Biochemist: The target is a DUF1617 family protein: MKKQLKNSEMVVMVQNLRPLLQLRNKIGYIAARNFRMLSTALTEYEAFKHDLINKYGEPDKDESGNETGTISIKVGSPNFKAFCDELAPFNEMEHEVELMTAKYEDTIGCLSGEEILLLDWMLED

The starting binder is a nanobody: QLQLVESGGGLVQAGGSMRLSCAASRNSFTAIMGWHRQAPGKQRELVAKIVAKRTYYADSVKGRFTISRDNTKNTVYLQMNSLKVEDTAVYYCAARYLFFETDYWGQGTQVTVSS

The two are predicted to dock like this:
Amino acid sequence: MKKQLKNSEMVVMVQNLRPLLQLRNKIGYIAARNFRMLSTALTEYEAFKHDLINKYGEPDKDESGNETGTISIKVGSPNFKAFCDELAPFNEMEHEVELMTAKYEDTIGCLSGEEILLLDWMLED
Amino acid sequence: QLQLVESGGGLVQAGGSMRLSCAASRNSFTAIMGWHRQAPGKQRELVAKIVAKRTYYADSVKGRFTISRDNTKNTVYLQMNSLKVEDTAVYYCAARYLFFETDYWGQGTQVTVSS
């Protein structure tokens, strides 16, 4: 199934798929396939986000004041607002992504009701 | 269980060039790939990283080092030109898949730059 998806939508979909990667069944297989497809489609968007984090962020430090090798932006800071403003138009950019679907009946005994609702986009009758 | 294996290190004269390779045991296209180095008595530092086609370099190597990726071979390269004695270190390949928290490290390869 091919879908037109925004980068912002795909980030949420990937996050919701991650817990299913532990399943050792058909749903786990489909979740892994979809996770790979979405992650691949998000690679350029995530690369751009990393550039913005490097642009607006500051090196993280441990308790001894040594750099940990990561960079972050303080939430609520002017740099955080600038980061969000610059990222916003890319959140809305769409990609065509080919996704695998599963039947609702295959989720019985496997997914919680909340998981079924969050993953409705990959379920069909 | 992504495994990273570095190669290409060794002894080189100052002003010379060397190319390091990092072979990944699995597809790493959706990974942040990078090179770090640790000189004797110093902390490990980031040298270069690549996400998709976007690259980042430490100021100390900018203009001299180039990171690149060959996705068909699952291999990341570090081309090191105009080498200096202070570039002497153990060079480590590192990876982190997008949306995961686990870092993967190679065993390291020694680079020694002699005057």

Where do they meet?

Structural biologist: Along a helical face of the target, where hydrophobic Val14, Phe35 and Leu42 lie among charged residues such as Arg18, Glu46 and Asp51. All three CDR loops take part. Numbering is sequential along each chain, with no antibody scheme. Every structure and binding outcome here comes from computation rather than experiment.

Biochemist: What happens with A52N and F100W together?

Structural biologist: Ala52 in CDR2 grazes target Thr43, Glu44 and Ala47, while Phe100 in CDR3 rests against target Arg18 and Phe35. The variant ranks worse than the start and has no reliable placement. Either larger side chain might crowd the interface.

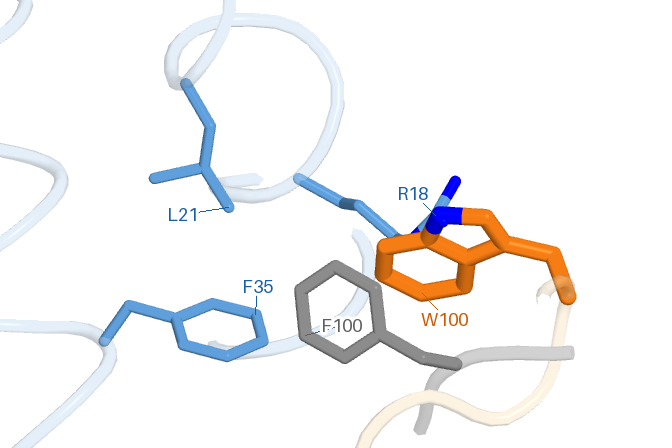
F100W overlaid on the earlier pose near target Arg18, Leu21 and Phe35, with the old side chain gray, the new one orange and target residues blue. Here and below, any dashes link polar atoms that lie close in one sampled model; only those that persist from model to model count as bonds in the text.

Biochemist: And R54D with F99Y?

Structural biologist: Arg54 in CDR2 lies against target Ala47 and Phe48 and forms a salt bridge with Asp51. Phe99 in CDR3 sits among target Val14, Ser39, Leu42 and Glu46, its backbone hydrogen-bonded to Arg18. Predicted binding is reduced, and the pose is uncertain. Aspartate may repel Asp51, or tyrosine's hydroxyl may be awkward to bury.

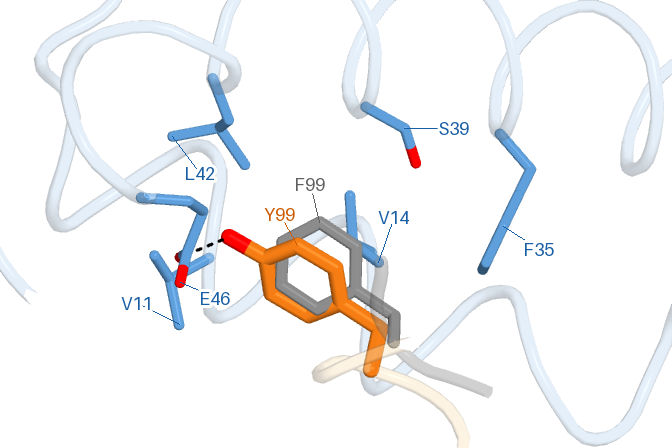
F99Y among target Val14, Phe35, Ser39, Leu42 and Glu46.

Biochemist: What about R54V with F100E?

Structural biologist: These replace the arginine paired with target Asp51 and the ring on target Arg18 and Phe35. The modelled interaction gets weaker, with no dependable structure. A charge beside Phe35 could be costly, though valine's share is unknown.

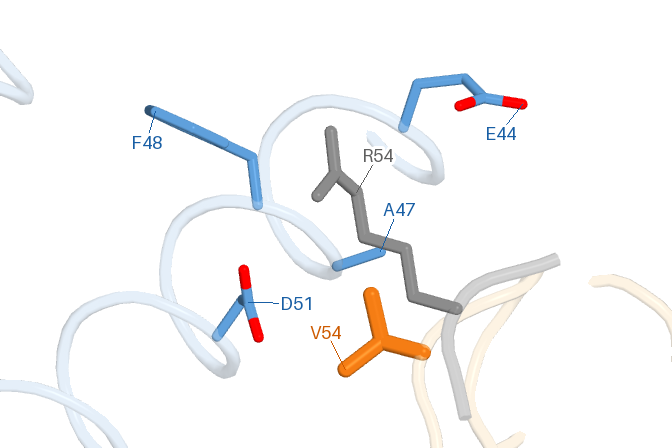
R54V beside target Glu44, Ala47, Phe48 and Asp51.

Biochemist: How does L98G fare alone?

Structural biologist: Leu98 in CDR3 leans on target Thr43 and Glu46. This variant is expected to be a weaker binder. Its placement is unresolved, but glycine presumably gives up that packing and loosens the loop.

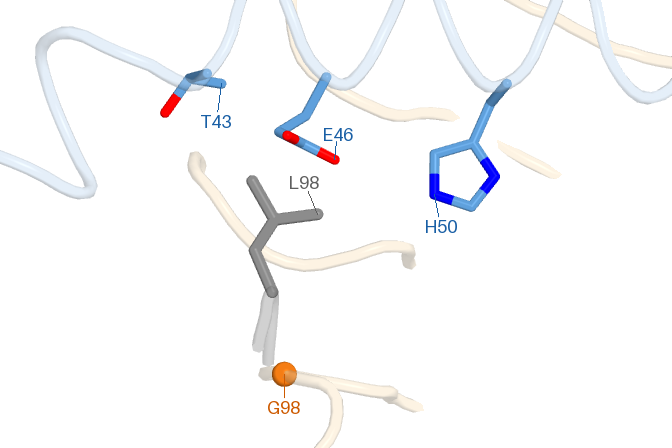
L98G overlaid on the earlier pose near target Thr43, Glu46 and His50.

Biochemist: And A52G?

Structural biologist: Binder Ala52 only brushes target Thr43, Glu44 and Ala47. Glycine ranks worse and gives no clear pose. Even a lightly engaged methyl group may matter, perhaps by restraining CDR2.

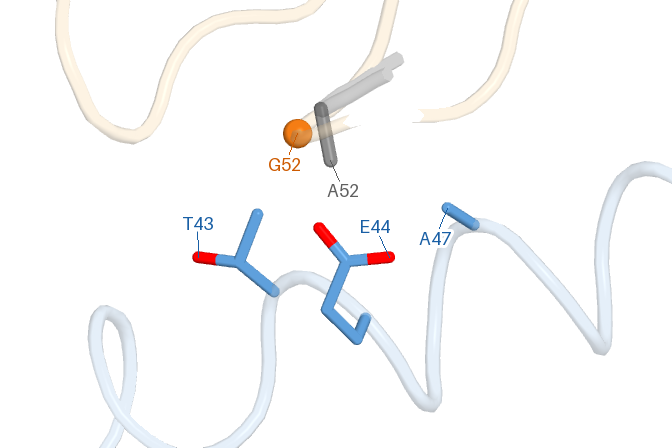
A52G beside target Thr43, Glu44 and Ala47.

Biochemist: What does A52K with K53Y do?

Structural biologist: It changes that same alanine and its neighbor Lys53, which just reaches target Glu44. Predicted binding is reduced, so the start remains the working design. The new contacts are uncertain. Position 52 may lack room for lysine, but the tyrosine could also be responsible.

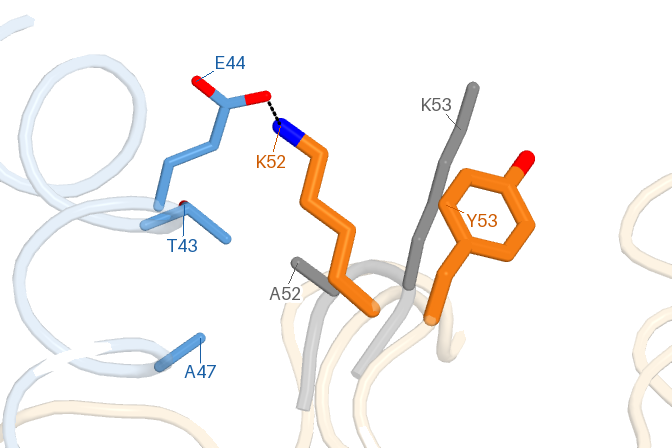
A52K and K53Y near target Thr43, Glu44 and Ala47.

Biochemist: What about V51L?

Structural biologist: Val51 in CDR2 touches target Ala47. With leucine, the modelled interaction gets much stronger, and this becomes the working design. Leu51 keeps Ala47 and reaches target Thr43 and Glu46, while binder Phe99 gains contact with target Phe35. The longer side chain probably fills a gap against the helix, where even polar residues offer carbon atoms for packing.

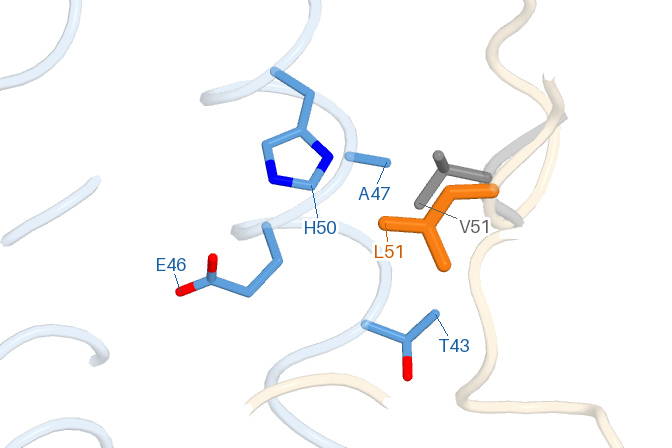
V51L against target Thr43, Glu46, Ala47 and His50.

Biochemist: And R54W with F99E?

Structural biologist: Binder Arg54 pairs with target Asp51, and binder Phe99 occupies the patch around target Val14, Phe35 and Leu42. The variant ranks far worse and cannot be placed reliably. Burying glutamate among hydrophobic residues is a likely penalty, and tryptophan's bulk may add another.

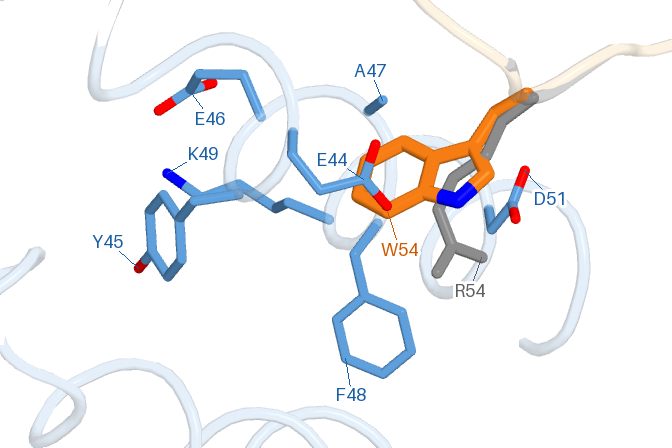
R54W overlaid on the earlier pose near target Ala47, Phe48 and Asp51.

Biochemist: What does F100S do?

Structural biologist: In the working design, Phe100 covers target Arg18, Leu21 and Phe35. Serine is expected to make a weaker binder. It only skims Arg18, and binder Thr30 loses contact with target Ser39. A small polar group probably leaves too much of this greasy surface uncovered.

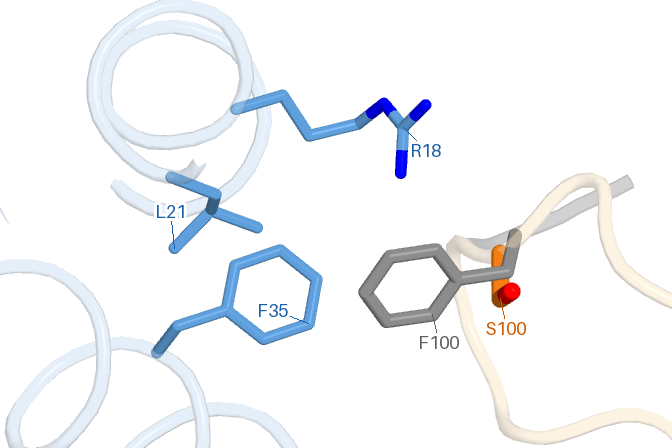
F100S beside target Arg18, Leu21 and Phe35.

Biochemist: How about F29N with L51K?

Structural biologist: Phe29 in CDR1 rests on target Thr40 and Thr43, and binder Leu51 on target Thr43, Glu46 and Ala47. Predicted binding is greatly reduced, with no trustworthy pose. Both substitutions put polar groups where hydrophobic ones sit against the helix, so either could explain it.

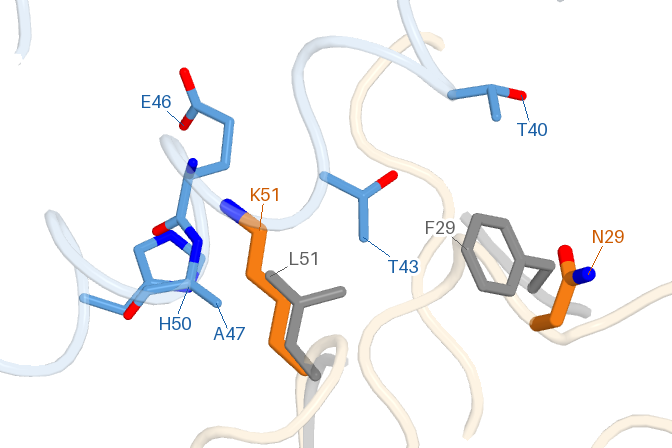
L51K and F29N overlaid on the earlier pose near target Thr40, Thr43, Glu46 and Ala47.

Biochemist: And F99W?

Structural biologist: Binder Phe99 contacts target Val14, Phe35, Ser39, Leu42 and Glu46. The modelled interaction gets weaker. Tryptophan reaches target Val11 and makes a backbone hydrogen bond to Arg18, but loses Ser39 and Leu42. The larger ring seems to fit less snugly.

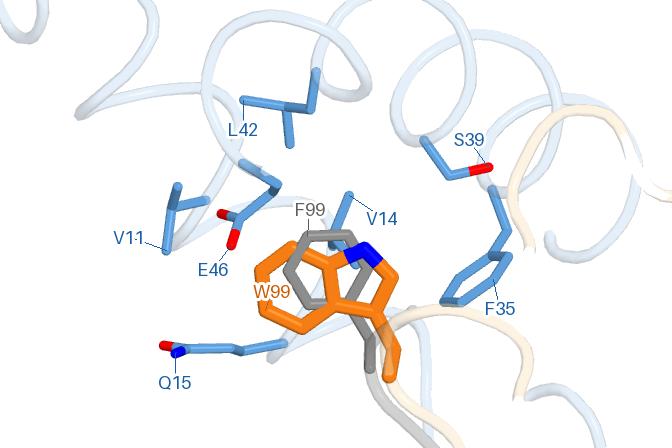
F99W among target Val11, Val14, Phe35, Ser39 and Leu42.

Biochemist: What happens with S28I and F100L?

Structural biologist: Ser28 in CDR1 has no consistent target contact, while binder Phe100 lies on target Arg18, Leu21 and Phe35. Predicted binding is improved, and both substitutions join the working design. Ile28 also lacks a steady partner, Leu100 keeps Phe35, and binder Glu101 gains a salt bridge with Arg18. Leucine may stay hydrophobic enough while making room for that pairing, but neither substitution can be credited separately.

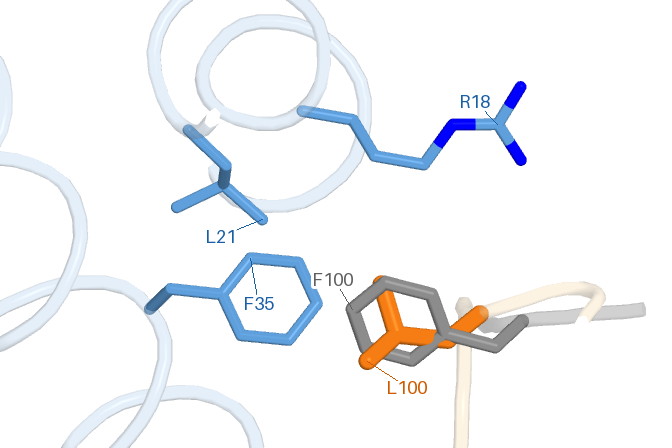
F100L beside target Arg18, Leu21 and Phe35.

Biochemist: And T30I with R54K?

Structural biologist: Thr30 in CDR1 sits on target Ser39 and Thr40, and binder Arg54 on target Ala47, Phe48 and Asp51. This pair ranks far worse. Ile30 keeps the same partners, Lys54 retains the salt bridge but loses Phe48, and binder Leu51 slips off target Thr43. Those modest shifts don't explain so large a drop.

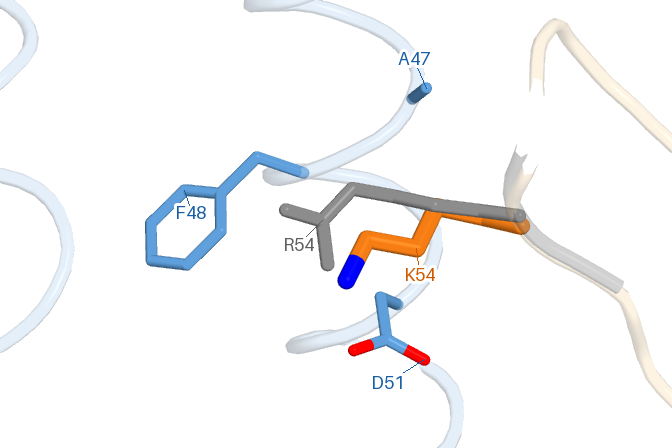
R54K beside target Ala47, Phe48 and Asp51.

Biochemist: What about R54K by itself?

Structural biologist: It replaces the same arginine on target Ala47, Phe48 and Asp51. Predicted binding is essentially unchanged, and the working design keeps arginine. Lysine again holds the salt bridge, the Phe48 and Thr43 contacts again go, and binder Phe99 gains a backbone hydrogen bond to target Arg18. That points to T30I as the main cost in the previous variant, perhaps because threonine's small polar side chain suits target Ser39 and Thr40.

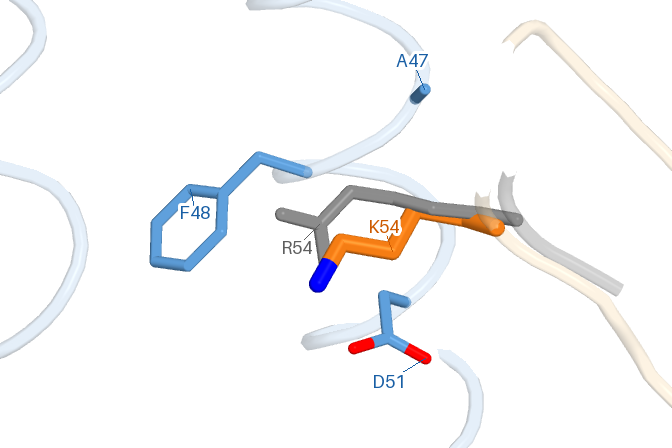
R54K with target Ala47, Phe48 and Asp51.

Biochemist: And L51Q together with R54K?

Structural biologist: Binder Leu51 lies along target Thr43, Glu46 and Ala47, near the arginine paired with target Asp51. The modelled interaction gets much weaker, leaving the pose unsettled. Since R54K alone is about neutral, glutamine is the likely cause. Its polar amide probably cannot replace leucine's hydrophobic packing.

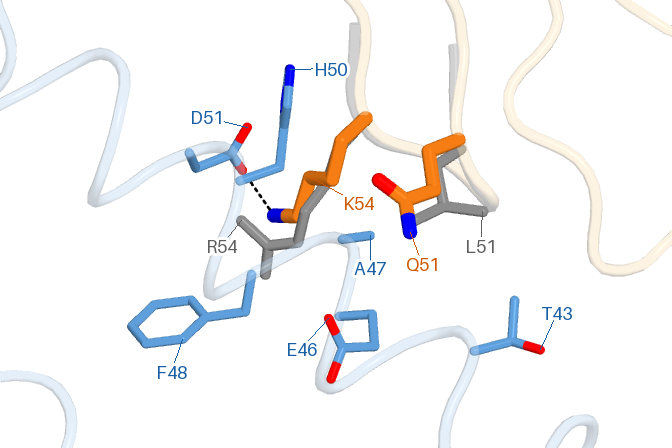
R54K and L51Q near target Thr43, Glu46, Ala47 and Asp51.

Biochemist: How does Y56L with F99L fare?

Structural biologist: Tyr56 in CDR2 touches target Asn54 and Ile71, while binder Phe99 fills the patch around target Val14, Phe35 and Leu42. The variant is expected to be a much weaker binder, and its contacts are unresolved. Leucine may lack the reach and flat surface of a ring at either position.

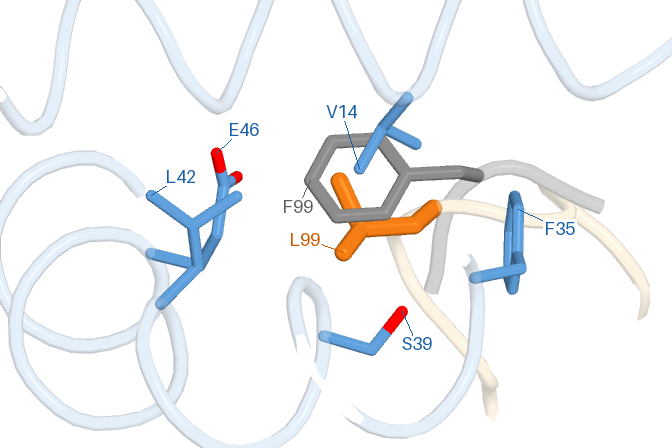
F99L among target Val14, Phe35, Ser39, Leu42 and Glu46.

Biochemist: What about A31I with I32V?

Structural biologist: In CDR1, Ala31 makes no lasting target contact and Ile32 rests on target His50. Predicted binding is sharply reduced. Ile31 finds no partner, and Val32 scarcely reaches His50. Binder Thr30, Leu98 and Glu101 lose packing on target Ser39, Thr43 and Arg18, respectively. Framework Leu46 meets target Gly69, while framework Asp59 approaches the like-charged target Glu67. Such scattered changes suggest that the nanobody shifts, through either substitution or both.

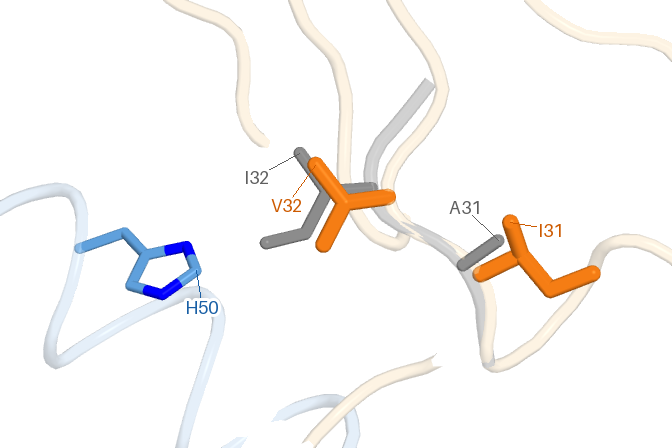
I32V and A31I with target His50.

Biochemist: And K53S with R54I?

Structural biologist: Binder Lys53 has no steady partner here, while Arg54 touches target Ala47 and Phe48 and bridges to Asp51. The variant ranks better, and both substitutions are kept. Ser53 has no steady partner either, and Ile54 lies against Ala47 and Asp51 without a salt bridge. Binder Leu51 loses target Thr43, but framework Glu45 meets target Asn66, and framework Leu46 gains packing and a backbone-to-backbone hydrogen bond with target Glu67. The pair may let the nanobody settle toward that loop, though their separate contributions are unknown.

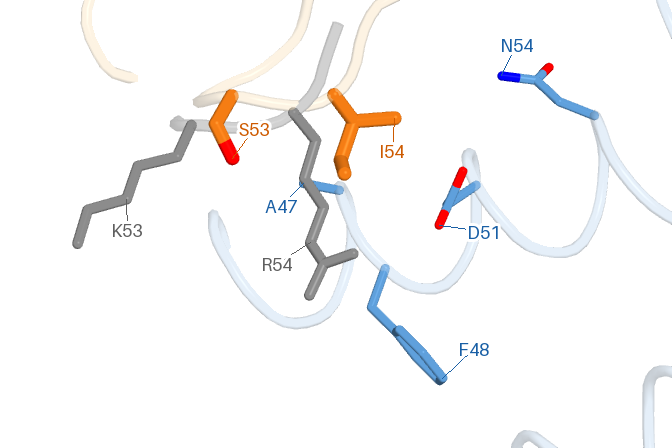
R54I and K53S near target Ala47, Phe48, Asp51 and Asn54.

Biochemist: Which design ranks best overall?

Structural biologist: The one carrying S28I, V51L, K53S, R54I and F100L, which ranks far better than the start and has a confidently predicted interface: QLQLVESGGGLVQAGGSMRLSCAASRNIFTAIMGWHRQAPGKQRELVAKILASITYYADSVKGRFTISRDNTKNTVYLQMNSLKVEDTAVYYCAARYLFLETDYWGQGTQVTVSS

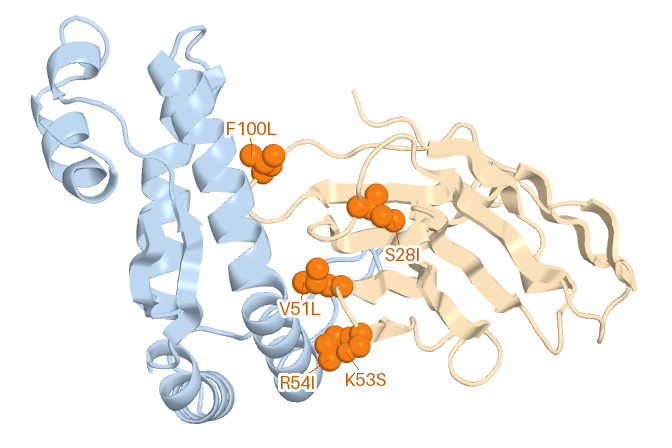
The final complex, with the target pale blue, the binder pale orange and side chains that differ from the start as orange spheres.

Biochemist: So what does this target want from a binder?

Structural biologist: The predictions favor hydrophobic side chains of the appropriate size along its helices. Single substitutions give the clearest support for binder Leu51 against target Glu46 and Ala47, binder Leu98 against target Thr43 and Glu46, and binder Phe99 among target Val14, Phe35 and Leu42. They also favor alanine over glycine at binder position 52, and a hydrophobic residue at 100 to cover target Phe35.

Paired substitutions give more tentative support to binder Leu100, with neighboring Glu101 bridging to target Arg18, and to Ile54, where the salt bridge appears dispensable. They also suggest keeping binder Phe29, Ile32, Tyr56 and the small polar Thr30. In the best design, framework contacts with the target loop around Glu67 extend the interface.

The predictions argue against polar or charged residues at binder position 51, glycine at 52 or 98, serine at 100, and probably isoleucine at 30. At 99, every variant replacing phenylalanine ranks worse, so shape appears to matter there as well as hydrophobicity.